# Editing a nanobody against a bacterial ATP-binding protein

The target is a bacterial ATP-binding protein, or possibly one domain of it: MQQGESLTLEFKSDAKCLPDCDLIAAVVSLANTNGGSLILGVEGSGEVTGLHRKHQSMQGLSAFIANKTTPPVFVEVIGHQLDDCTIAQIIVQKSRQLISTSEDLLQHRRFVVA

The starting nanobody, numbered sequentially along its chain: QVQLVESGGGLVQAGDSLTLSCAASGRTISTYAMGWFRQHPGKEREFVASILRDVNLAYYADSVKGRFTISRDDVKNMVYLQMNSLKPEDTAVYYCAAKRRNSFLTGAEDYDYWGQGTQVTVSS

Predicted starting complex, target first:
Amino acid sequence: MQQGESLTLEFKSDAKCLPDCDLIAAVVSLANTNGGSLILGVEGSGEVTGLHRKHQSMQGLSAFIANKTTPPVFVEVIGHQLDDCTIAQIIVQKSRQLISTSEDLLQHRRFVVA
Amino acid sequence: QVQLVESGGGLVQAGDSLTLSCAASGRTISTYAMGWFRQHPGKEREFVASILRDVNLAYYADSVKGRFTISRDDVKNMVYLQMNSLKPEDTAVYYCAAKRRNSFLTGAEDYDYWGQGTQVTVSS
């Protein structure tokens, strides 16, 4: 159930350990469009595959996202236990300002346009 | 094993609201992900909304986002579809469905148990 923000769910696989740059790009995209939830651990088809072993802790994820976005995007992160795996829901409000990443990917001078 | 019976359909005007109910029996719905589908005249069933078991996370077709809300009450063994701001294109037979796999798969083939449907007609 959605709580007044966008009802969009965007799925991202974490089976191969989703890179930080791809995570930030997905958050930026949601913030710059209609907001919604980014669901980590779900394939594009809707199949639940769960979080990668390296991503089982969501501690510090909100602060990390805020530090990597300009202006900072403040998200809520909810972990969900589903049978034998965990998925993460990252709730992203639609931004009134255009959001960009705080740093270049790979080369420190590039930026991602949502 | 689980039997599903929809109710609450009817004839309404565009802009009206309507609540569909799905009563389950034979088994508790707590072990199923639940969904609503609809079938327009001459068309195949299309996905409307689903709600996972345990975590109550809901997913909607683009055509109904913001207007429809799925909910479940595992104690009463009921599933609901609140339909607001109804449009003539929402006219269809609405089906309640259940699946054991707790996933966001939206295909009718992914659901194992089905109700017989309730007619919703929205006049302009």

All structures and binding outcomes here are computed predictions rather than measurements.

## CDR3 and CDR2 at the target's loops

What follows from Ser103Ile, where the binder's serine grazes target Gly46 and Val48? Computed binding falls sharply, and the nanobody can no longer be placed reliably. A branched, hydrophobic side chain may fit poorly against this loop.

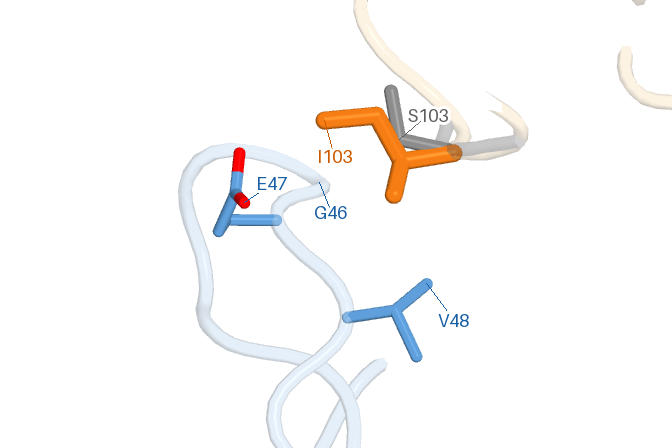
Ser103Ile laid onto the parent pose, with the old side chain gray, the new one orange, and target Gly46, Glu47 and Val48 blue. Here and below, any dashes link polar atoms that lie close in one sampled model; only those that persist from model to model count as bonds in the text.

Binder Leu105 rests against target Ser45, Gly46 and Glu47, so what does Leu105Val do? The score hardly moves, and the parent sequence stays. Valine loses Ser45, while binder Ala58 and Tyr60 reach target Gly4 and binder Thr69 meets target Gln3. The Ser45 contact may be dispensable.

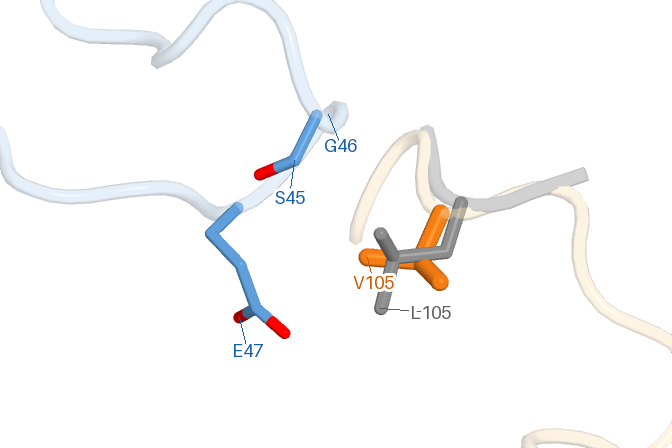
Leu105Val beside target Ser45, Gly46 and Glu47.

What about Tyr59Met + Asn102Asp + Leu105Met, which replaces that leucine, a tyrosine lying on target Leu9 and Phe11, and an asparagine skimming target Val48, Leu82 and Asp83? The variant is far inferior by the score. The methionines keep most of the old contacts, and Asp102 meets target Leu82, which binder Val55 loses. Removing the aromatic ring or adding negative charge near target Asp83 could be responsible.

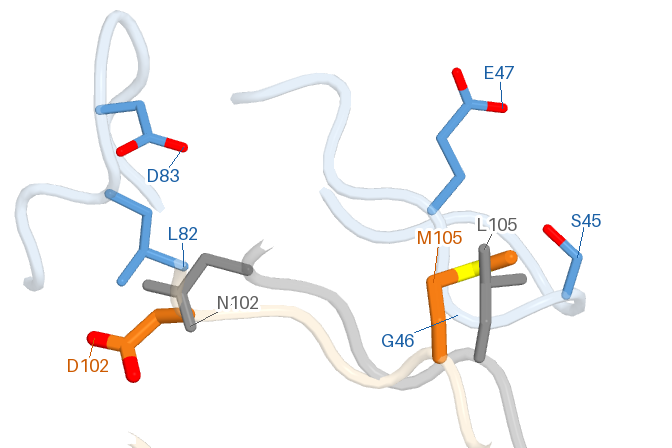
Leu105Met and Asn102Asp with target Ser45 to Glu47, Leu82 and Asp83.

Binder Asp54 lies near target Asp83, while binder Asp112 has no lasting target contact. How does Asp54Asn + Asp112Glu fare? Computed binding goes up, and this becomes the parent sequence. Neither new residue holds on to the target. Relief of repulsion between neighboring aspartates is the likeliest explanation, though this step does not separate the edits.

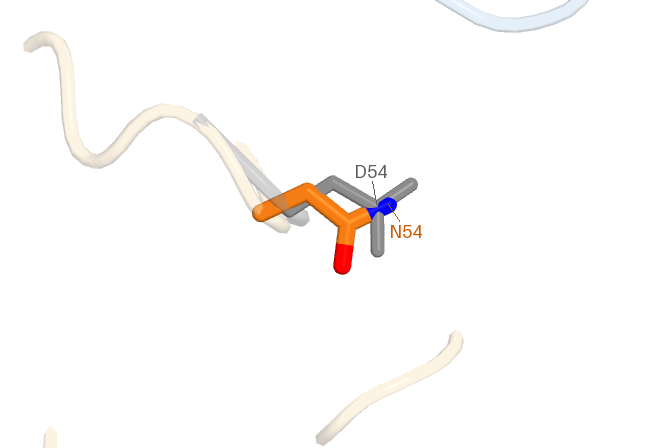
Asp54Asn, with no target residue close enough to draw.

Does Leu105Ile matter, given the leucine's seat on target Ser45 to Glu47? Predicted binding is essentially unchanged, so leucine stays. Like valine, isoleucine keeps only target Gly46 and Glu47, suggesting that this surface accepts several aliphatic shapes.

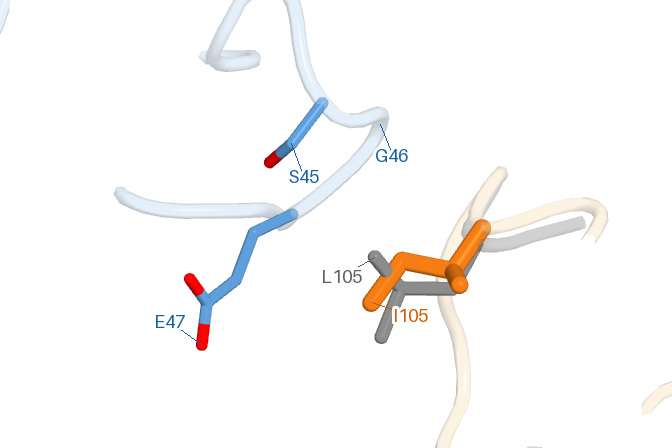
Leu105Ile beside target Ser45, Gly46 and Glu47.

## The patch around target Leu9 and Phe11

Binder Phe104 nestles against target Leu9, Phe11, Val42 and Gly46, and its backbone hydrogen-bonds to that of Gly46. What happens with Asn102His + Phe104Thr, which also replaces the lightly touching asparagine? The pair is predicted to destabilize the complex severely, leaving no dependable pose. Threonine probably cannot cover the hydrophobic patch as the ring does, although histidine may contribute.

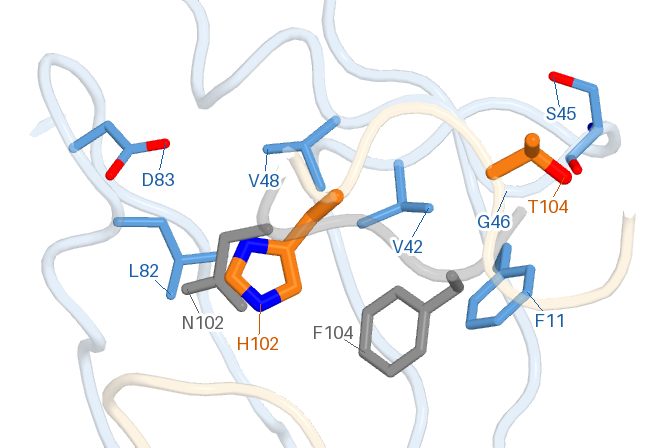
Phe104Thr and Asn102His laid onto the parent pose, near target Phe11, Val42, Gly46 and Asp83.

Now take Val55Ser + Tyr59Leu + Phe104Val. What comes of changing the valine on target His80 and Leu82 along with both rings on target Leu9 and Phe11? Computed binding drops steeply, and no clear arrangement emerges. Every edit shrinks a side chain, so lost hydrophobic burial is a plausible shared cause.

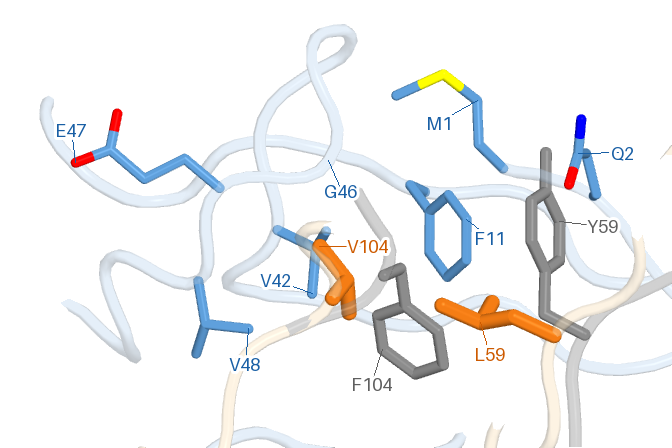
Phe104Val and Tyr59Leu, with target residues including Phe11, Val42 and Gly46.

## Around target Glu47 and Asp83

Binder Arg101 forms a salt bridge with target Glu47, and binder Asn102 brushes target Val48, Leu82 and Asp83. Where does Arg101Asn + Asn102Lys lead? By the score, it is much inferior. The Glu47 bridge disappears and the nanobody shifts. Lys102 pairs with target Asp84 and lies against target Val48 with a backbone hydrogen bond, while binder Leu57 reaches target Ile39. These new contacts apparently do not make up for the disturbed fit.

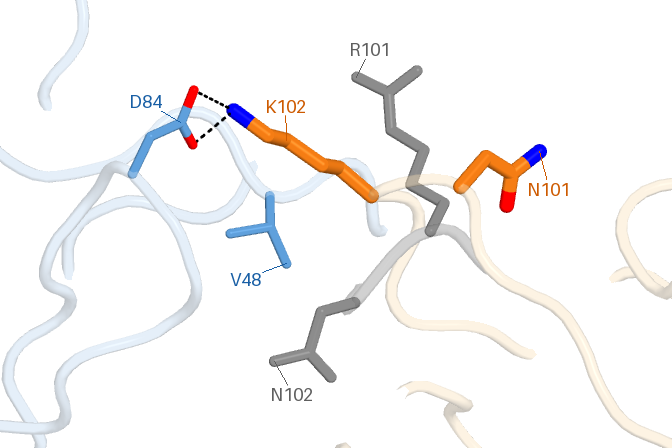
Asn102Lys and Arg101Asn near target Val48 and Asp84, with the old binder laid onto the new pose.

And Ala58Thr + Arg101Gln, which replaces the same arginine and an alanine just reaching target Leu9? Computed binding holds level, and neither edit is kept. Thr58 remains marginal and Gln101 gives up the salt bridge. That bridge therefore seems to contribute little, which points toward the lysine or the shifted pose in the previous step.

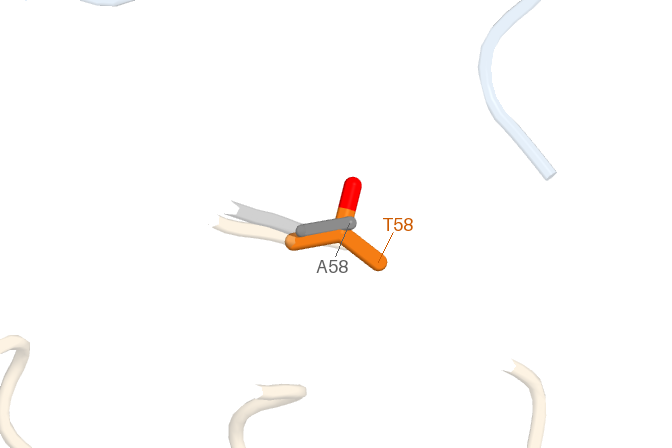
Ala58Thr, with no target residue close enough to draw.

What should we expect of Ala33Ser + Leu105Arg, with the alanine out of contact and the leucine on target Ser45 to Glu47? Computed binding goes down. Ser33 stays clear of the target, and binder Phe104 adds target Val48. Arg105 lies on target Gly46 and Glu47 but forms no salt bridge, so its charge may lose contact with water for little return.

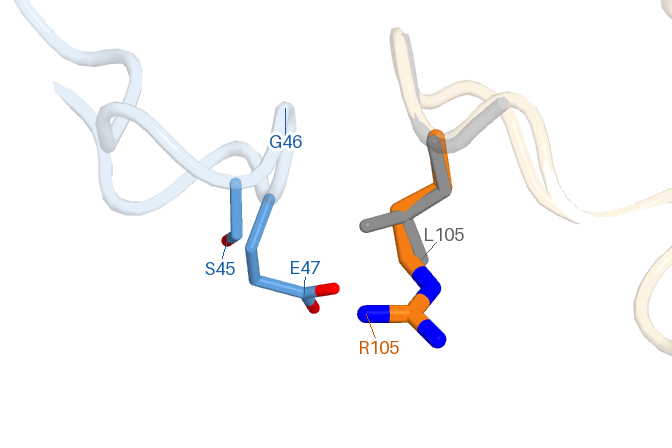
Leu105Arg beside target Ser45, Gly46 and Glu47.

## The CDR3 tip and the CDR2 flank

Binder Leu57 leans on target His80. How does Leu57Asn + Ser103Arg + Phe104Leu turn out, also changing the serine by target Val48 and the ring on the hydrophobic patch? It is predicted to destabilize the complex greatly, and its placement is uncertain. Leucine may be too small a substitute for the ring, or arginine too large for position 103.

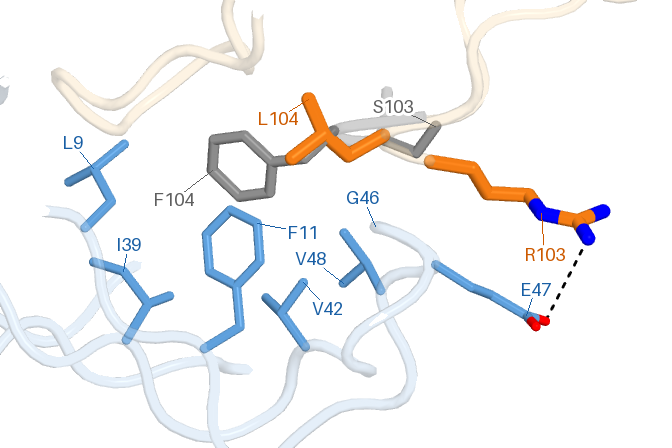
Phe104Leu and Ser103Arg, with target residues including Leu9, Phe11, Val42 and Val48.

Does Leu57Met + Ser103Leu + Phe104Gln, at the same sites, behave differently? It too is far inferior by the score, with no trustworthy pose. Polar glutamine seems ill suited to a hydrophobic patch, but leucine at 103 could also repeat the trouble seen with isoleucine.

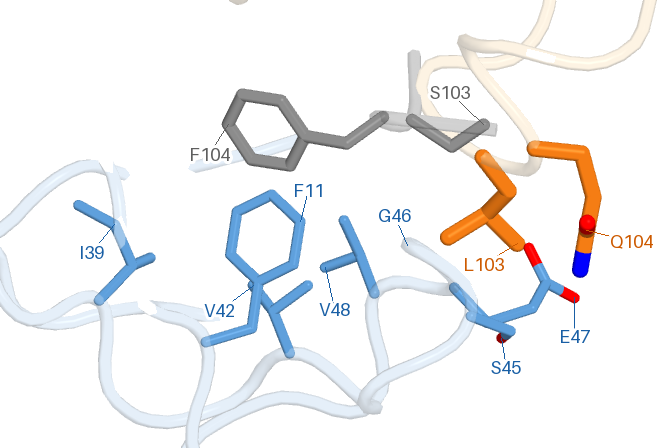
Phe104Gln and Ser103Leu laid onto the parent pose, near target Phe11, Val42, Gly46 and Val48.

Binder Arg53 makes a salt bridge to target Asp83, so what is the effect of Arg53His? The score is about even, and the parent sequence stands. Histidine makes no persistent contact. Perhaps water competes well enough for these charges that their pairing is worth little.

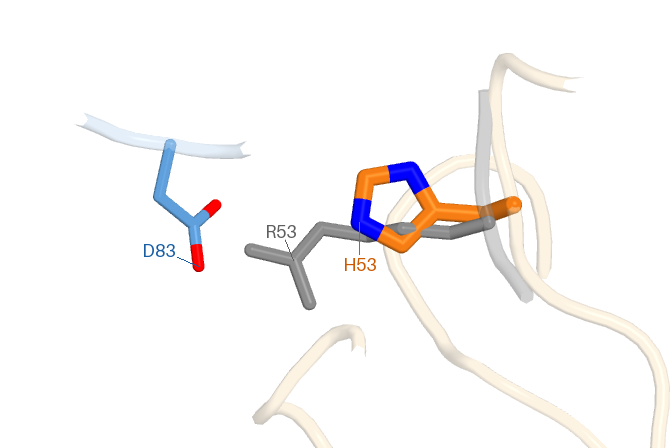
Arg53His beside target Asp83.

What does Leu105Pro do to the leucine's contact with target Ser45 to Glu47, and to the complex? Computed binding plunges. Proline leaves the target, and binder Phe104 loses target Val42. Because proline restricts the backbone, it probably distorts the loop that positions the ring.

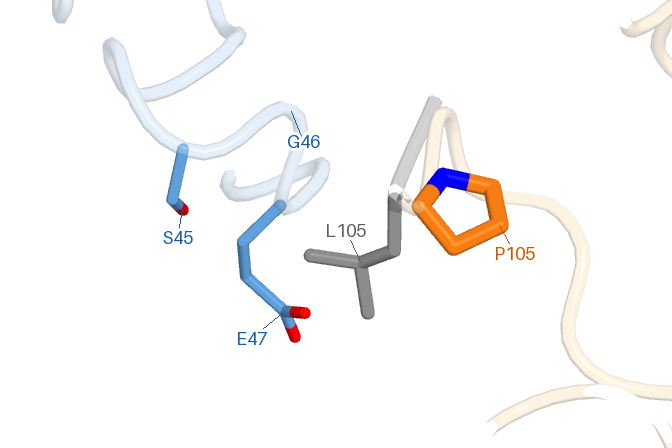
Leu105Pro with target Ser45, Gly46 and Glu47.

Arg53Ser + Ser103Phe + Leu105Tyr changes the partner of target Asp83 and both residues flanking Phe104 along target Ser45 to Val48. What results? A large destabilization is predicted, without a settled pose. Since the Arg53 bridge appears expendable, crowding by the added rings is the likelier cause.

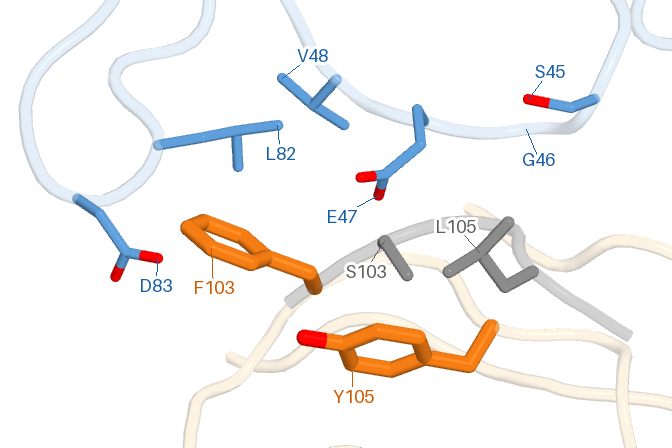
Ser103Phe and Leu105Tyr laid onto the parent pose, near target Ser45 to Val48, Leu82 and Asp83.

How about Leu57Gly + Ala58Ser + Leu105Tyr, whose original residues meet target His80, Leu9 (faintly) and Ser45 to Glu47, respectively? This combination is markedly inferior by the score and cannot be placed with confidence. Glycine removes a packing side chain and tyrosine may be too bulky, but their effects cannot be separated.

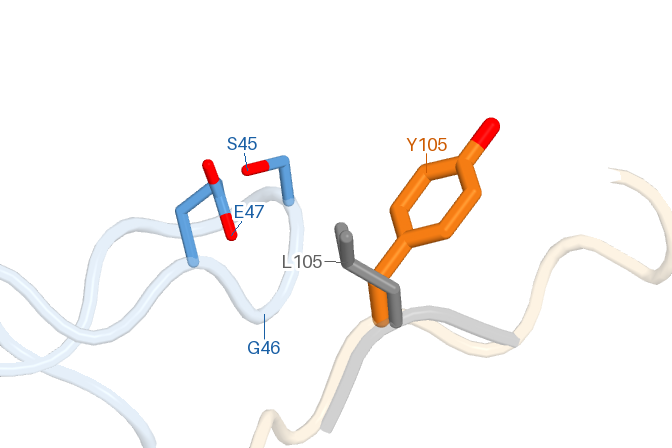
Leu105Tyr laid onto the parent pose, beside target Ser45, Gly46 and Glu47.

Return to the binder serine grazing target Gly46 and Val48: what does Ser103Asn bring? It is predicted to stabilize the complex and joins the parent sequence. Asparagine lightly touches those residues and target Glu47, too little change to explain the gain. A compact polar group may simply suit this spot.

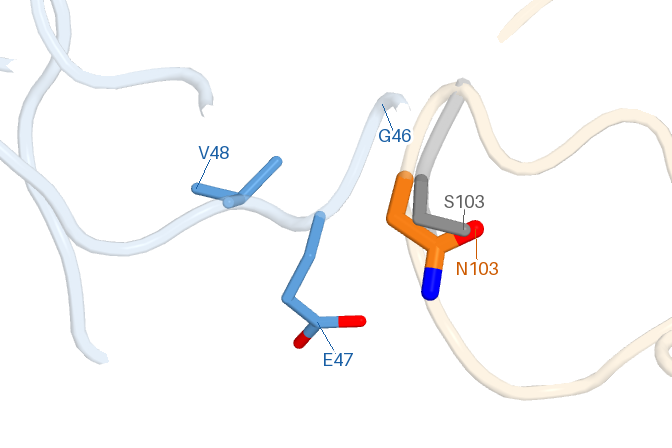
Ser103Asn beside target Gly46, Glu47 and Val48.

## The edges of the interface

Binder Asp110 has no regular partner on the target. Does Asp110Glu register? Computed binding stays much the same, and the edit is dropped. Glutamate keeps the charge and is also out of contact, so the target presumably sees little difference.

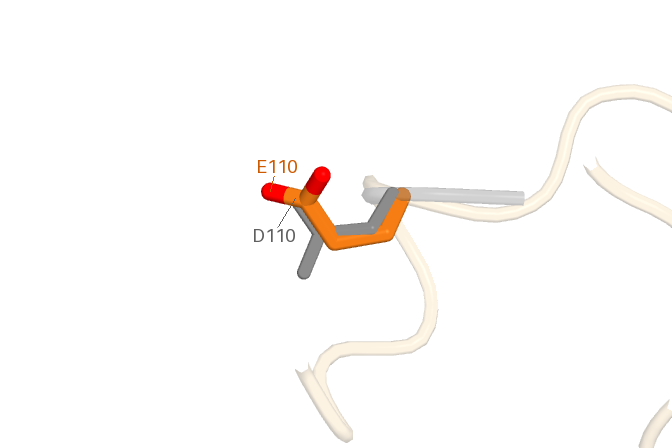
Asp110Glu, with no target residue close enough to draw.

What of Thr28Ser + Asn56Gly + Leu57Ile, where the threonine is out of contact, the asparagine rests on target Gln3 and the leucine on target His80? The variant is superior by the score and becomes the parent sequence. Ile57 spans target Leu9 and His80, while Gly56 skims target Gln2 and Gly4. Binder Ile51 and the Asn54 backbone now engage target Gln2, and binder Ala58 meets target Gly4. Glycine may make room for the target's N-terminus, though no edit can be credited alone.

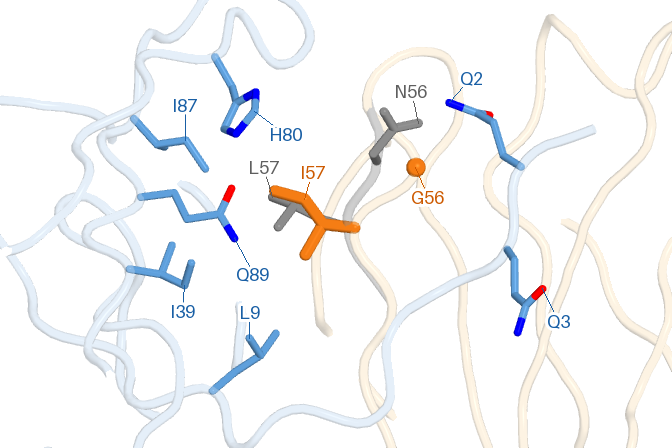
Leu57Ile and Asn56Gly, with target residues including Gln2, Gln3, Leu9 and His80.

## The whole interface

The best design carries Thr28Ser + Asp54Asn + Asn56Gly + Leu57Ile + Ser103Asn + Asp112Glu. It is far superior to the start by the score, and its interface is confidently predicted.

Its sequence: QVQLVESGGGLVQAGDSLTLSCAASGRSISTYAMGWFRQHPGKEREFVASILRNVGIAYYADSVKGRFTISRDDVKNMVYLQMNSLKPEDTAVYYCAAKRRNNFLTGAEDYEYWGQGTQVTVSS

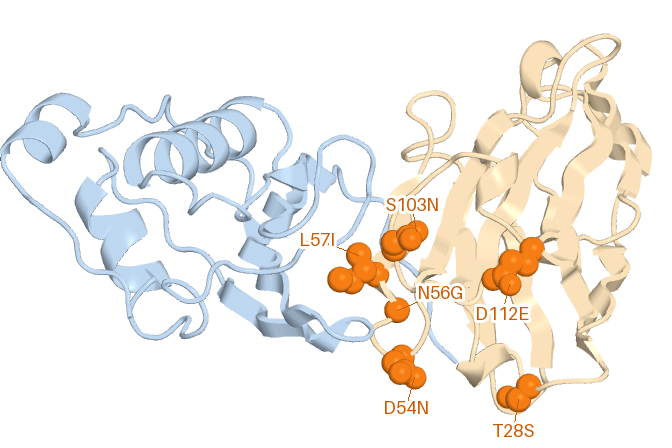
The final complex, with the target pale blue, the binder pale orange and side chains that differ from the start as orange spheres.

What does this target want from a binder? The predictions favor aromatic rings at binder positions 59 and 104 over target Leu9 and Phe11, although these were only replaced alongside other edits. Aliphatic binder residues at 52, 55 and 57 cover target His80 and Leu82. Position 105 accepts leucine, isoleucine or valine, and position 103 does best with compact, polar asparagine.

They also favor designs with a neutral residue at 54 and glycine at 56. In the best model, target Met1 to Ser6 runs along CDR2 and the framework, with backbone hydrogen bonds to binder Ile70 and Arg72. The salt bridges from binder positions 53 and 101 appear optional.

The predictions argue against isoleucine at 103 and proline at 105. On the less direct evidence of combined edits, they also disfavor other bulky residues at 103, arginine or tyrosine at 105, and negative charge near target Asp83.